The target is a pentapeptide repeat-containing protein from Frankiaceae, possibly a single domain of it.

Target sequence: MKRSVTVLGRPPTCDGVPRADLTGANLTDAWLINADLAGAQLTGATLTGARLDGTNLSTAMGLTAAQVAAARGDAWTRLPNDMQRPGSWPPYDPSVDLLVEGS

Starting minibinder: SLYNMLQIKKILRKLALNLAKGKPDEAFSSAIKDLKDYLKEVKDPKDRKMIEEMIKLIKDADKARDIERRETASGGPMFILKDAKGKVYIVNAN

Predicted starting complex, target first:
């Protein structure tokens, strides 16, 4: 097995504070509205039809474009900086960072 | 609306905080009451429908009591709530 050099995608887990581990979780049609999933591990999770209205995924790990494209987001869904928003979602409204939700 | 989404978020945080205190009976009953009371003030049909669906999900989660806790590195605990059909609802105490 080849060991890859970790750049910034996998911060170390603090002692005694387990991170939210949703690896392989079946979140089909789940309600994630207003949930804070920053730092959550989503590798292999199924997000088909999941409601991501206002969900914070900005530092989620293992999140792929395919997972996001299968889900239902809104203008206030926050994604990792390097991830393209699906064209089917409303445009991102950055006012959510100031007021929780846009106008 | 902006105000409606903020109030819903506050109710969901309180649900998660009560679960974190080991008070699931109070957590579910207060969240349902708060959402029903708030629904009386909400006029936007989209927001009303969302709140009605949330009440149903929380009632179904209360009946099932399938509650999983996850800790987060930077926030409060996360709770994974499932109904009897396996439908998932996630709330944070952040």
């Amino acid at each position: 097995m080849k060991r890859s050099v970790t750049v910034l995608g996998r911060p170390p887990t603090c002692d005694g504070v387990p991170r939210a581990d949703l690896t392989g979780a079946n979140l089909t049609d789940a309600w994630l509205i207003n949930a804070d999933l920053a730092g959550a591990q989503l590798t292999g999770a199924t997000l088909t039809g999941a409601r991501l209205d206002g969900t914070n995924l900005s530092t989620a790990m293992g999140l792929t474009a395919a997972q996001v494209a299968a889900a239902r987001g809104d203008a206030w869904t926050r994604l990792p900086n390097d991830m393209q928003r699906p064209g089917s979602w409303p445009p991102y409204d950055p006012s959510v960072d100031l007021l929780v939700e846009g106008s | 609306s902006l105000y409606n989404m903020l109030q819903i978020k506050k109710i969901l945080r309180k649900l998660a905080l009560n679960l974190a205190k080991g008070k699931p009976d109070e957590a579910f009953s207060s969240a349902i009451k708060d959402l029903k009371d708030y629904l009386k003030e909400v006029k936007d049909p989209k927001d009303r429908k969302m709140i009605e669906e949330m009440i149903k999900l929380i009632k179904d989660a209360d009946k099932a009591r399938d509650i999983e806790r996850r800790e987060t590195a930077s926030g409060g605990p996360m709770f994974i709530l499932k109904d009897a059909k396996g439908k998932v609802y996630i709330v944070n105490a952040n």

The binder's first strand pairs with the backbone of target A20, and its third with that of target W31. Binder M50, E53, M54, L57 and Y89 surround the W31 side chain, while the first helix reaches target N34 and L99. All structures and binding effects here are computed estimates that only experiments could confirm. Each round edits the parent sequence, the best binder so far.

Q: What do S1V, M5H and K9Y do at the binder's N-terminal end?

A: The design ranks worse. V1 only grazes target W76, while H5 and Y9 give up their predecessors' contacts with target N34. That loss may matter, but the edits cannot be judged separately.

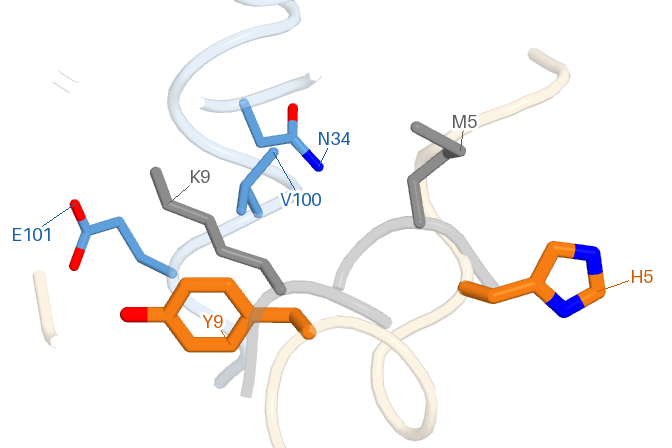
M5H and K9Y near target N34, V100 and E101, with old side chains gray, new ones orange and target residues blue. Here and below, any dashes link polar atoms that lie close in one sampled model; the text goes by what most predictions agree on, which may be fewer bonds.

Q: How does K56S fare in the third helix?

A: It ranks about the same. Neither lysine nor serine holds a contact with the target, so the parent sequence stays.

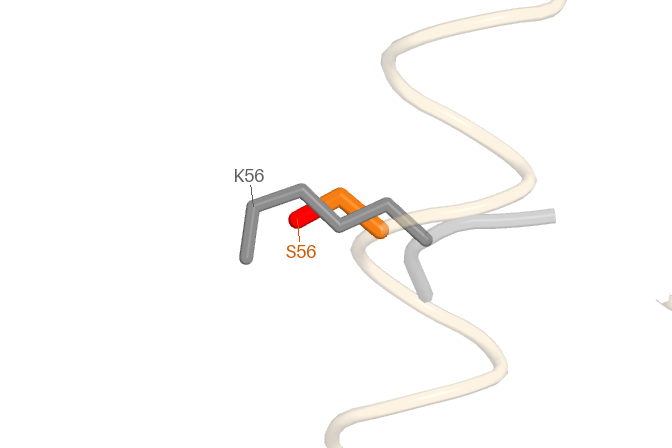
K56S, with no target residue near enough to draw.

Q: What follows from N94E at the C-terminus?

A: Predicted affinity falls. Asparagine hydrogen-bonds to target D36, whereas glutamate hardly reaches it. Replacing a hydrogen-bond donor with a negative charge probably suits this aspartate poorly.

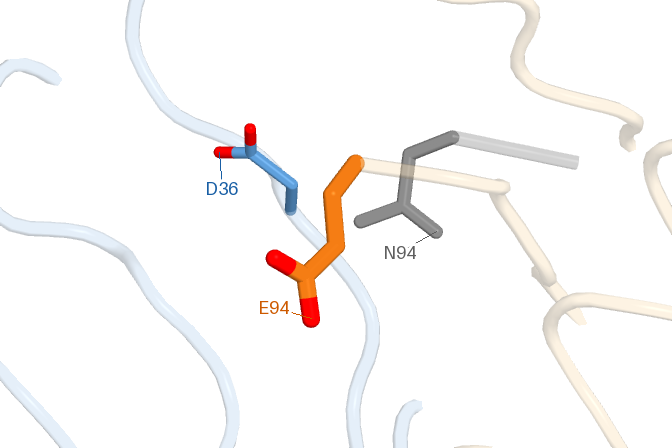
N94E beside target D36.

Q: What about L2Y in the first helix with I90Y in the third strand?

A: The pair ranks far worse. Binder L2 rested on target L99, and I90 lay against target L32 while pairing with the W31 backbone. The variant has no reliable modelled placement, so crowding by either tyrosine is only a guess.

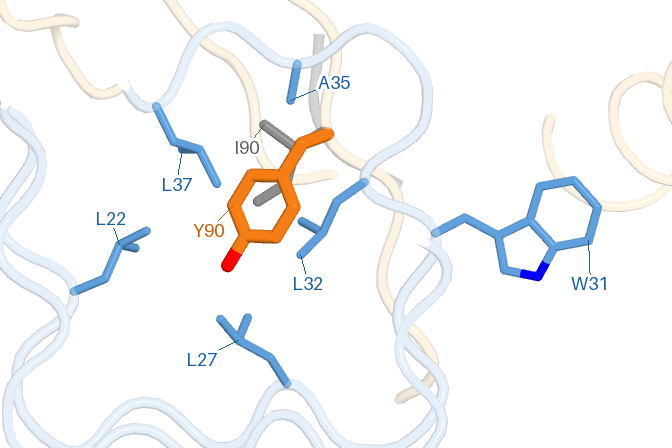
I90Y among target L22, L27, W31, L32, A35 and L37.

Q: How do L6T, K9E and V88S perform together?

A: They come out far behind in the prediction. Previously, binder L6 brushed target V100, K9 met target N34, and V88 covered target A30. Losing hydrophobic surface or reversing a charge could be costly, but the complex is too uncertain to show which.

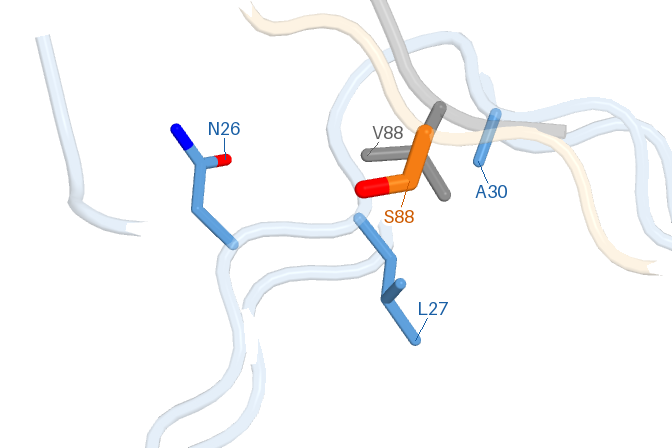
V88S near target N26, L27 and A30.

Q: What happens with E71K in the first strand and Y89I in the third?

A: Predicted affinity rises, and both edits enter the parent sequence. K71 keeps the backbone bond to target A20 and adds one to P18, along with packing on V17 and a salt bridge to D15. I89 meets target W31, as tyrosine did. The new contacts suggest lysine contributes, though neither edit is tested alone.

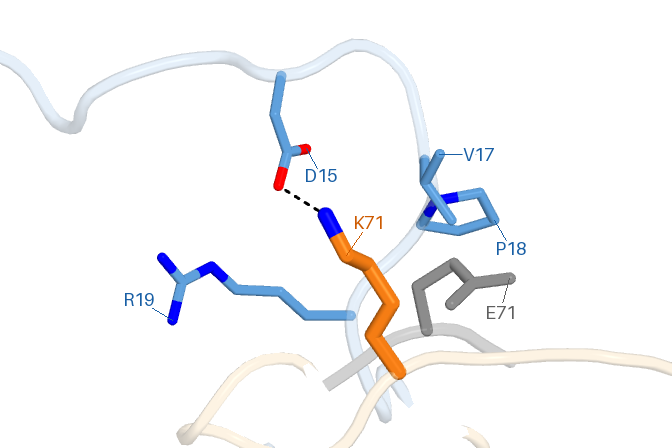
E71K beside target D15, V17, P18 and R19.

Q: Where does M5L, in the first helix, leave the design?

A: It comes out ahead in the prediction and is kept. In the current parent sequence, M5 already lies against target D53 and W76 and hydrogen-bonds through its backbone to N34. Leucine preserves these and also packs against N34, suggesting that its branched shape fits better. Binder M50 gains contact with target R51 too.

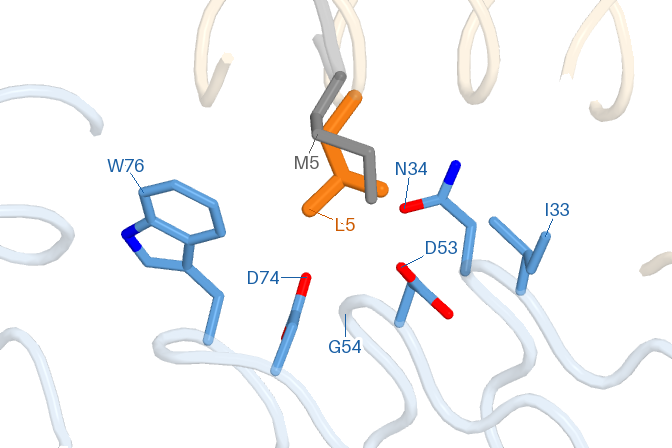
M5L among target I33, N34, D53, G54, D74 and W76.

Q: What is the effect of I89M in the third strand?

A: The ranking is essentially unchanged, and I89 stays. Both side chains lie against target W31, which apparently accepts either hydrophobic shape.

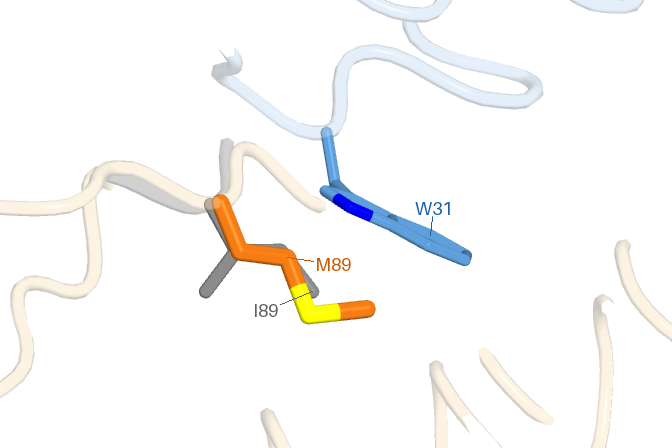
I89M against target W31.

Q: How does I80W turn out in the second strand?

A: Predicted affinity falls sharply. Isoleucine only skimmed target L22, while tryptophan presses on L22, A25 and L27. However, binder T72, V88 and N92 lose contacts with target D36, L27 and A35, respectively. The large ring may gain its own contacts by displacing its neighbours.

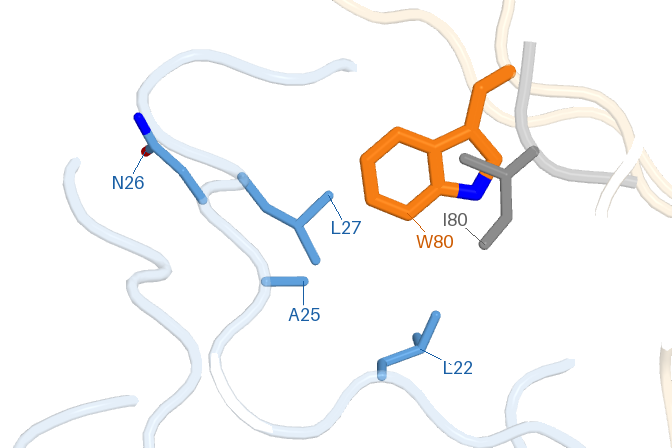
I80W near target L22, A25, N26 and L27.

Q: What do K71I and N94K bring?

A: The design ranks far worse. I71 keeps the backbone bond to target A20 but loses the one to P18, plus packing on V17 and R19. K94 touches target D36 without asparagine's hydrogen bond. Either loss could contribute.

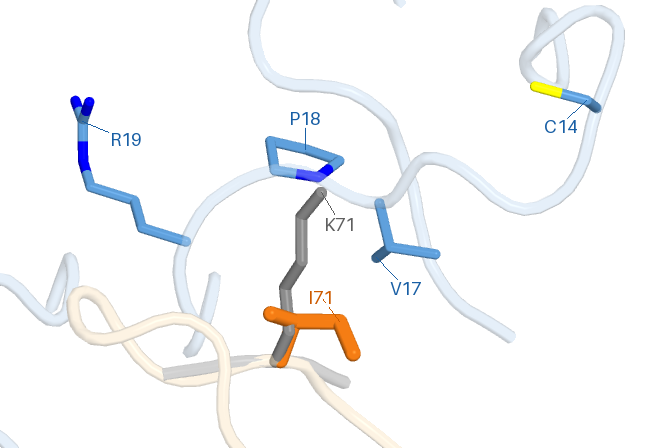
K71I near target C14, V17, P18 and R19.

Q: And K71R alone?

A: Predicted affinity holds steady, so K71 remains. Arginine retains target V17 and the P18 backbone bond, though the R19 contact and A20 bond disappear. Either long, positive side chain seems acceptable.

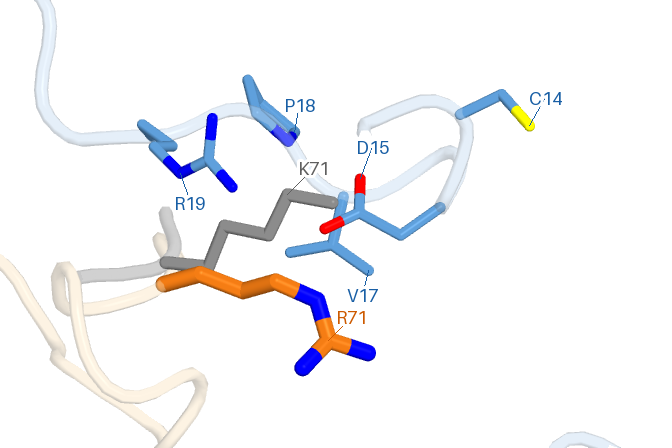
K71R near target C14, D15, V17, P18 and R19.

Q: What comes of L5E with R70H in the first strand?

A: They come out behind in the prediction. E5 still touches target W76 but loses N34 and brings negative charge near D53 and D74, where repulsion is plausible. H70 keeps only target A20, where arginine also covered P18 and R19.

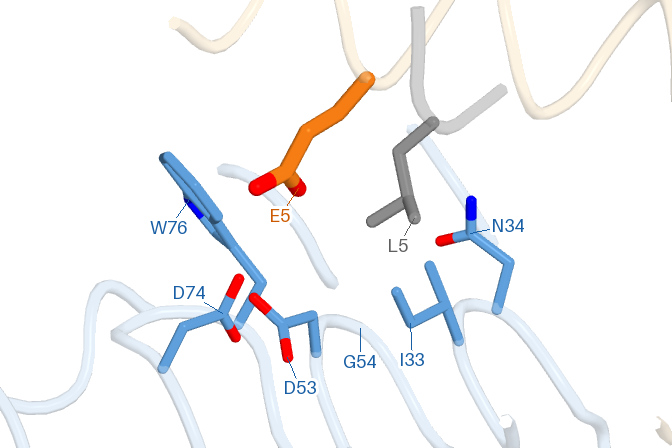
L5E among target I33, N34, D53, G54, D74 and W76.

Q: How does R69K, also in the first strand, compare?

A: It ranks level with the parent sequence and is not kept. Arginine only brushed target V17 and P18, and lysine makes no lasting contact, so this position seems peripheral.

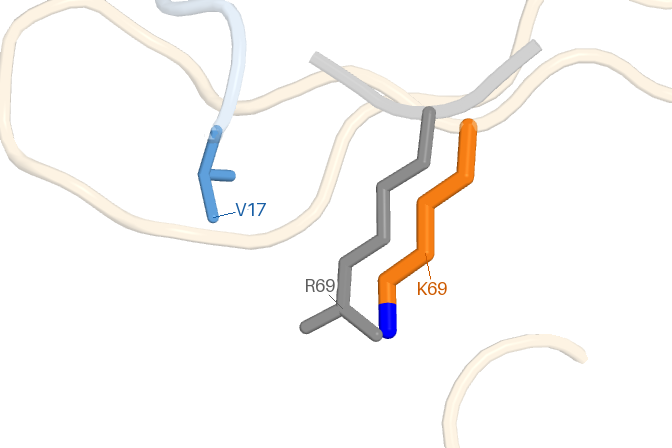
R69K near target V17.

Q: What results from L2V and N94Y at opposite ends of the binder?

A: Predicted affinity drops. The shorter V2 keeps target W76 but misses L99, and Y94 loses the hydrogen bond to target D36. Binder L5 also slips off target N34. The cost cannot be assigned to one edit.

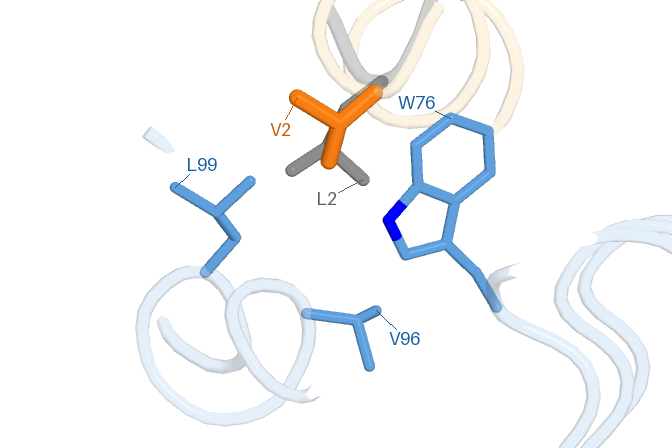
L2V near target W76, V96 and L99.

Q: How do R70Y, M78L in the second strand, and N94K fare?

A: Together they rank worse. Y70 preserves arginine's packing on target P18, R19 and A20, and K94 forms a salt bridge with target D36. But L78 loses methionine's contact with target A20 and scarcely reaches L37. That looser packing may outweigh the bridge.

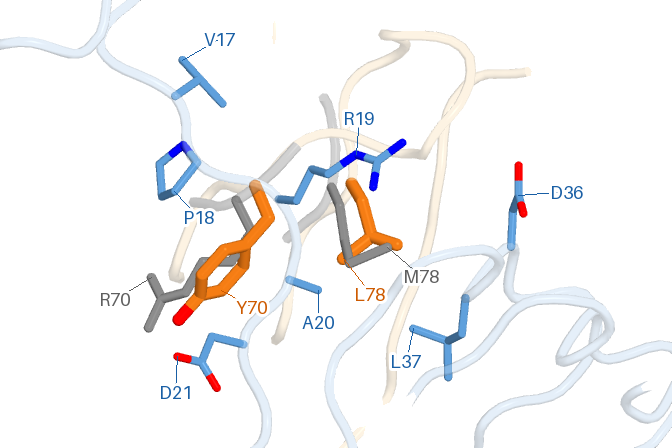
R70Y and M78L near target P18, R19, A20, D36 and L37.

Q: What about R70N, I80L and K87E, one in each strand?

A: This variant comes out behind in the prediction. N70 retains only target A20, and L80 skims target L22 much as isoleucine did. E87 loosens lysine's contact with target D29, perhaps because both residues are now acidic.

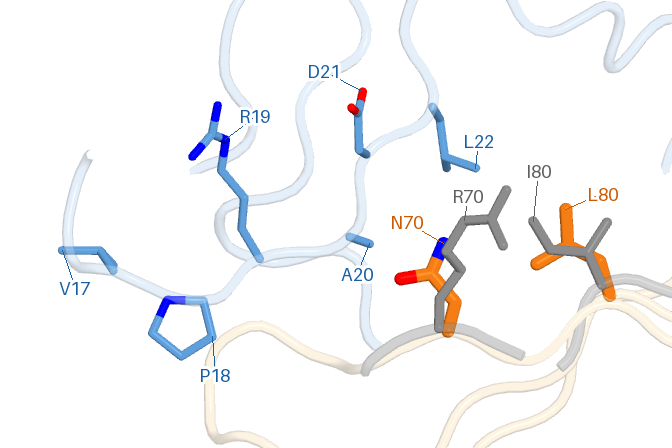
R70N and I80L near target P18, R19, A20, D21 and L22.

Q: What happens with D44S in a loop, A61L in the third helix, and R70Q?

A: The design ranks better, and these edits join the parent sequence. Positions 44 and 61 make no steady target contact before or after. Q70 gives up target P18 and R19 but keeps A20 and hydrogen-bonds to the D21 backbone, which the shorter asparagine did not. Binder I90 also gains target L22. The new bond is a plausible reason, though the other edits could act through the binder's fold.

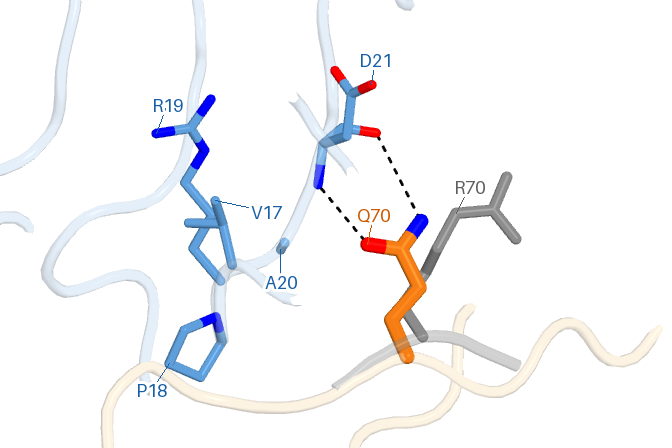
R70Q beside target V17, P18, R19, A20 and D21.

The best design carries M5L, D44S, A61L, R70Q, E71K and Y89I. It ranks far better than the start, with a confidently modelled interface.

Final sequence: SLYNLLQIKKILRKLALNLAKGKPDEAFSSAIKDLKDYLKEVKSPKDRKMIEEMIKLIKDLDKARDIERQKTASGGPMFILKDAKGKVIIVNAN

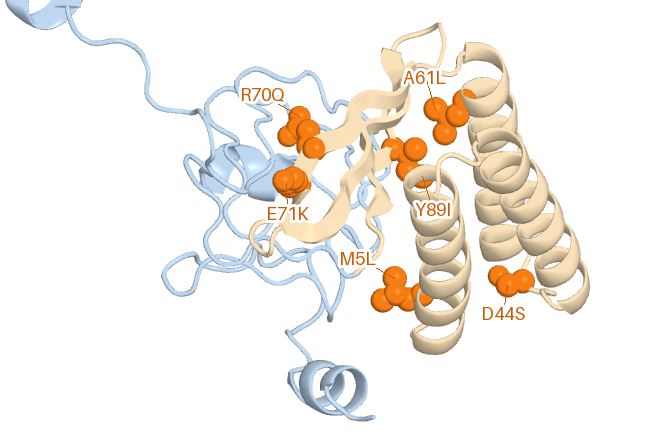
The final complex, with the target pale blue, the binder pale orange and changed side chains as orange spheres.

The predictions favor backbone pairing from binder 71 to target A20 and from binder 88 and 90 to target W31. Hydrophobic M50, M54, L57 and isoleucine or methionine at 89 surround that tryptophan, while binder E53 forms a salt bridge with target R51. Compact V88 and I90 cover the patch around target L27, A30 and L32, and binder M78 spans target A20 and L37.

Leucine is preferred at binder 5, between target N34 and W76, with L2 alongside. Position 71 suits lysine or arginine, and asparagine at 94 supplies a hydrogen bond to target D36. Glutamine at 70 appears useful, though it is never tested alone.

The clearest things to avoid in the predictions are tryptophan at binder 80 and glutamate at 94. Combined edits also suggest caution with acids at 5 or 87, which sit near target aspartates, and with tyrosine at 90 or serine at 88.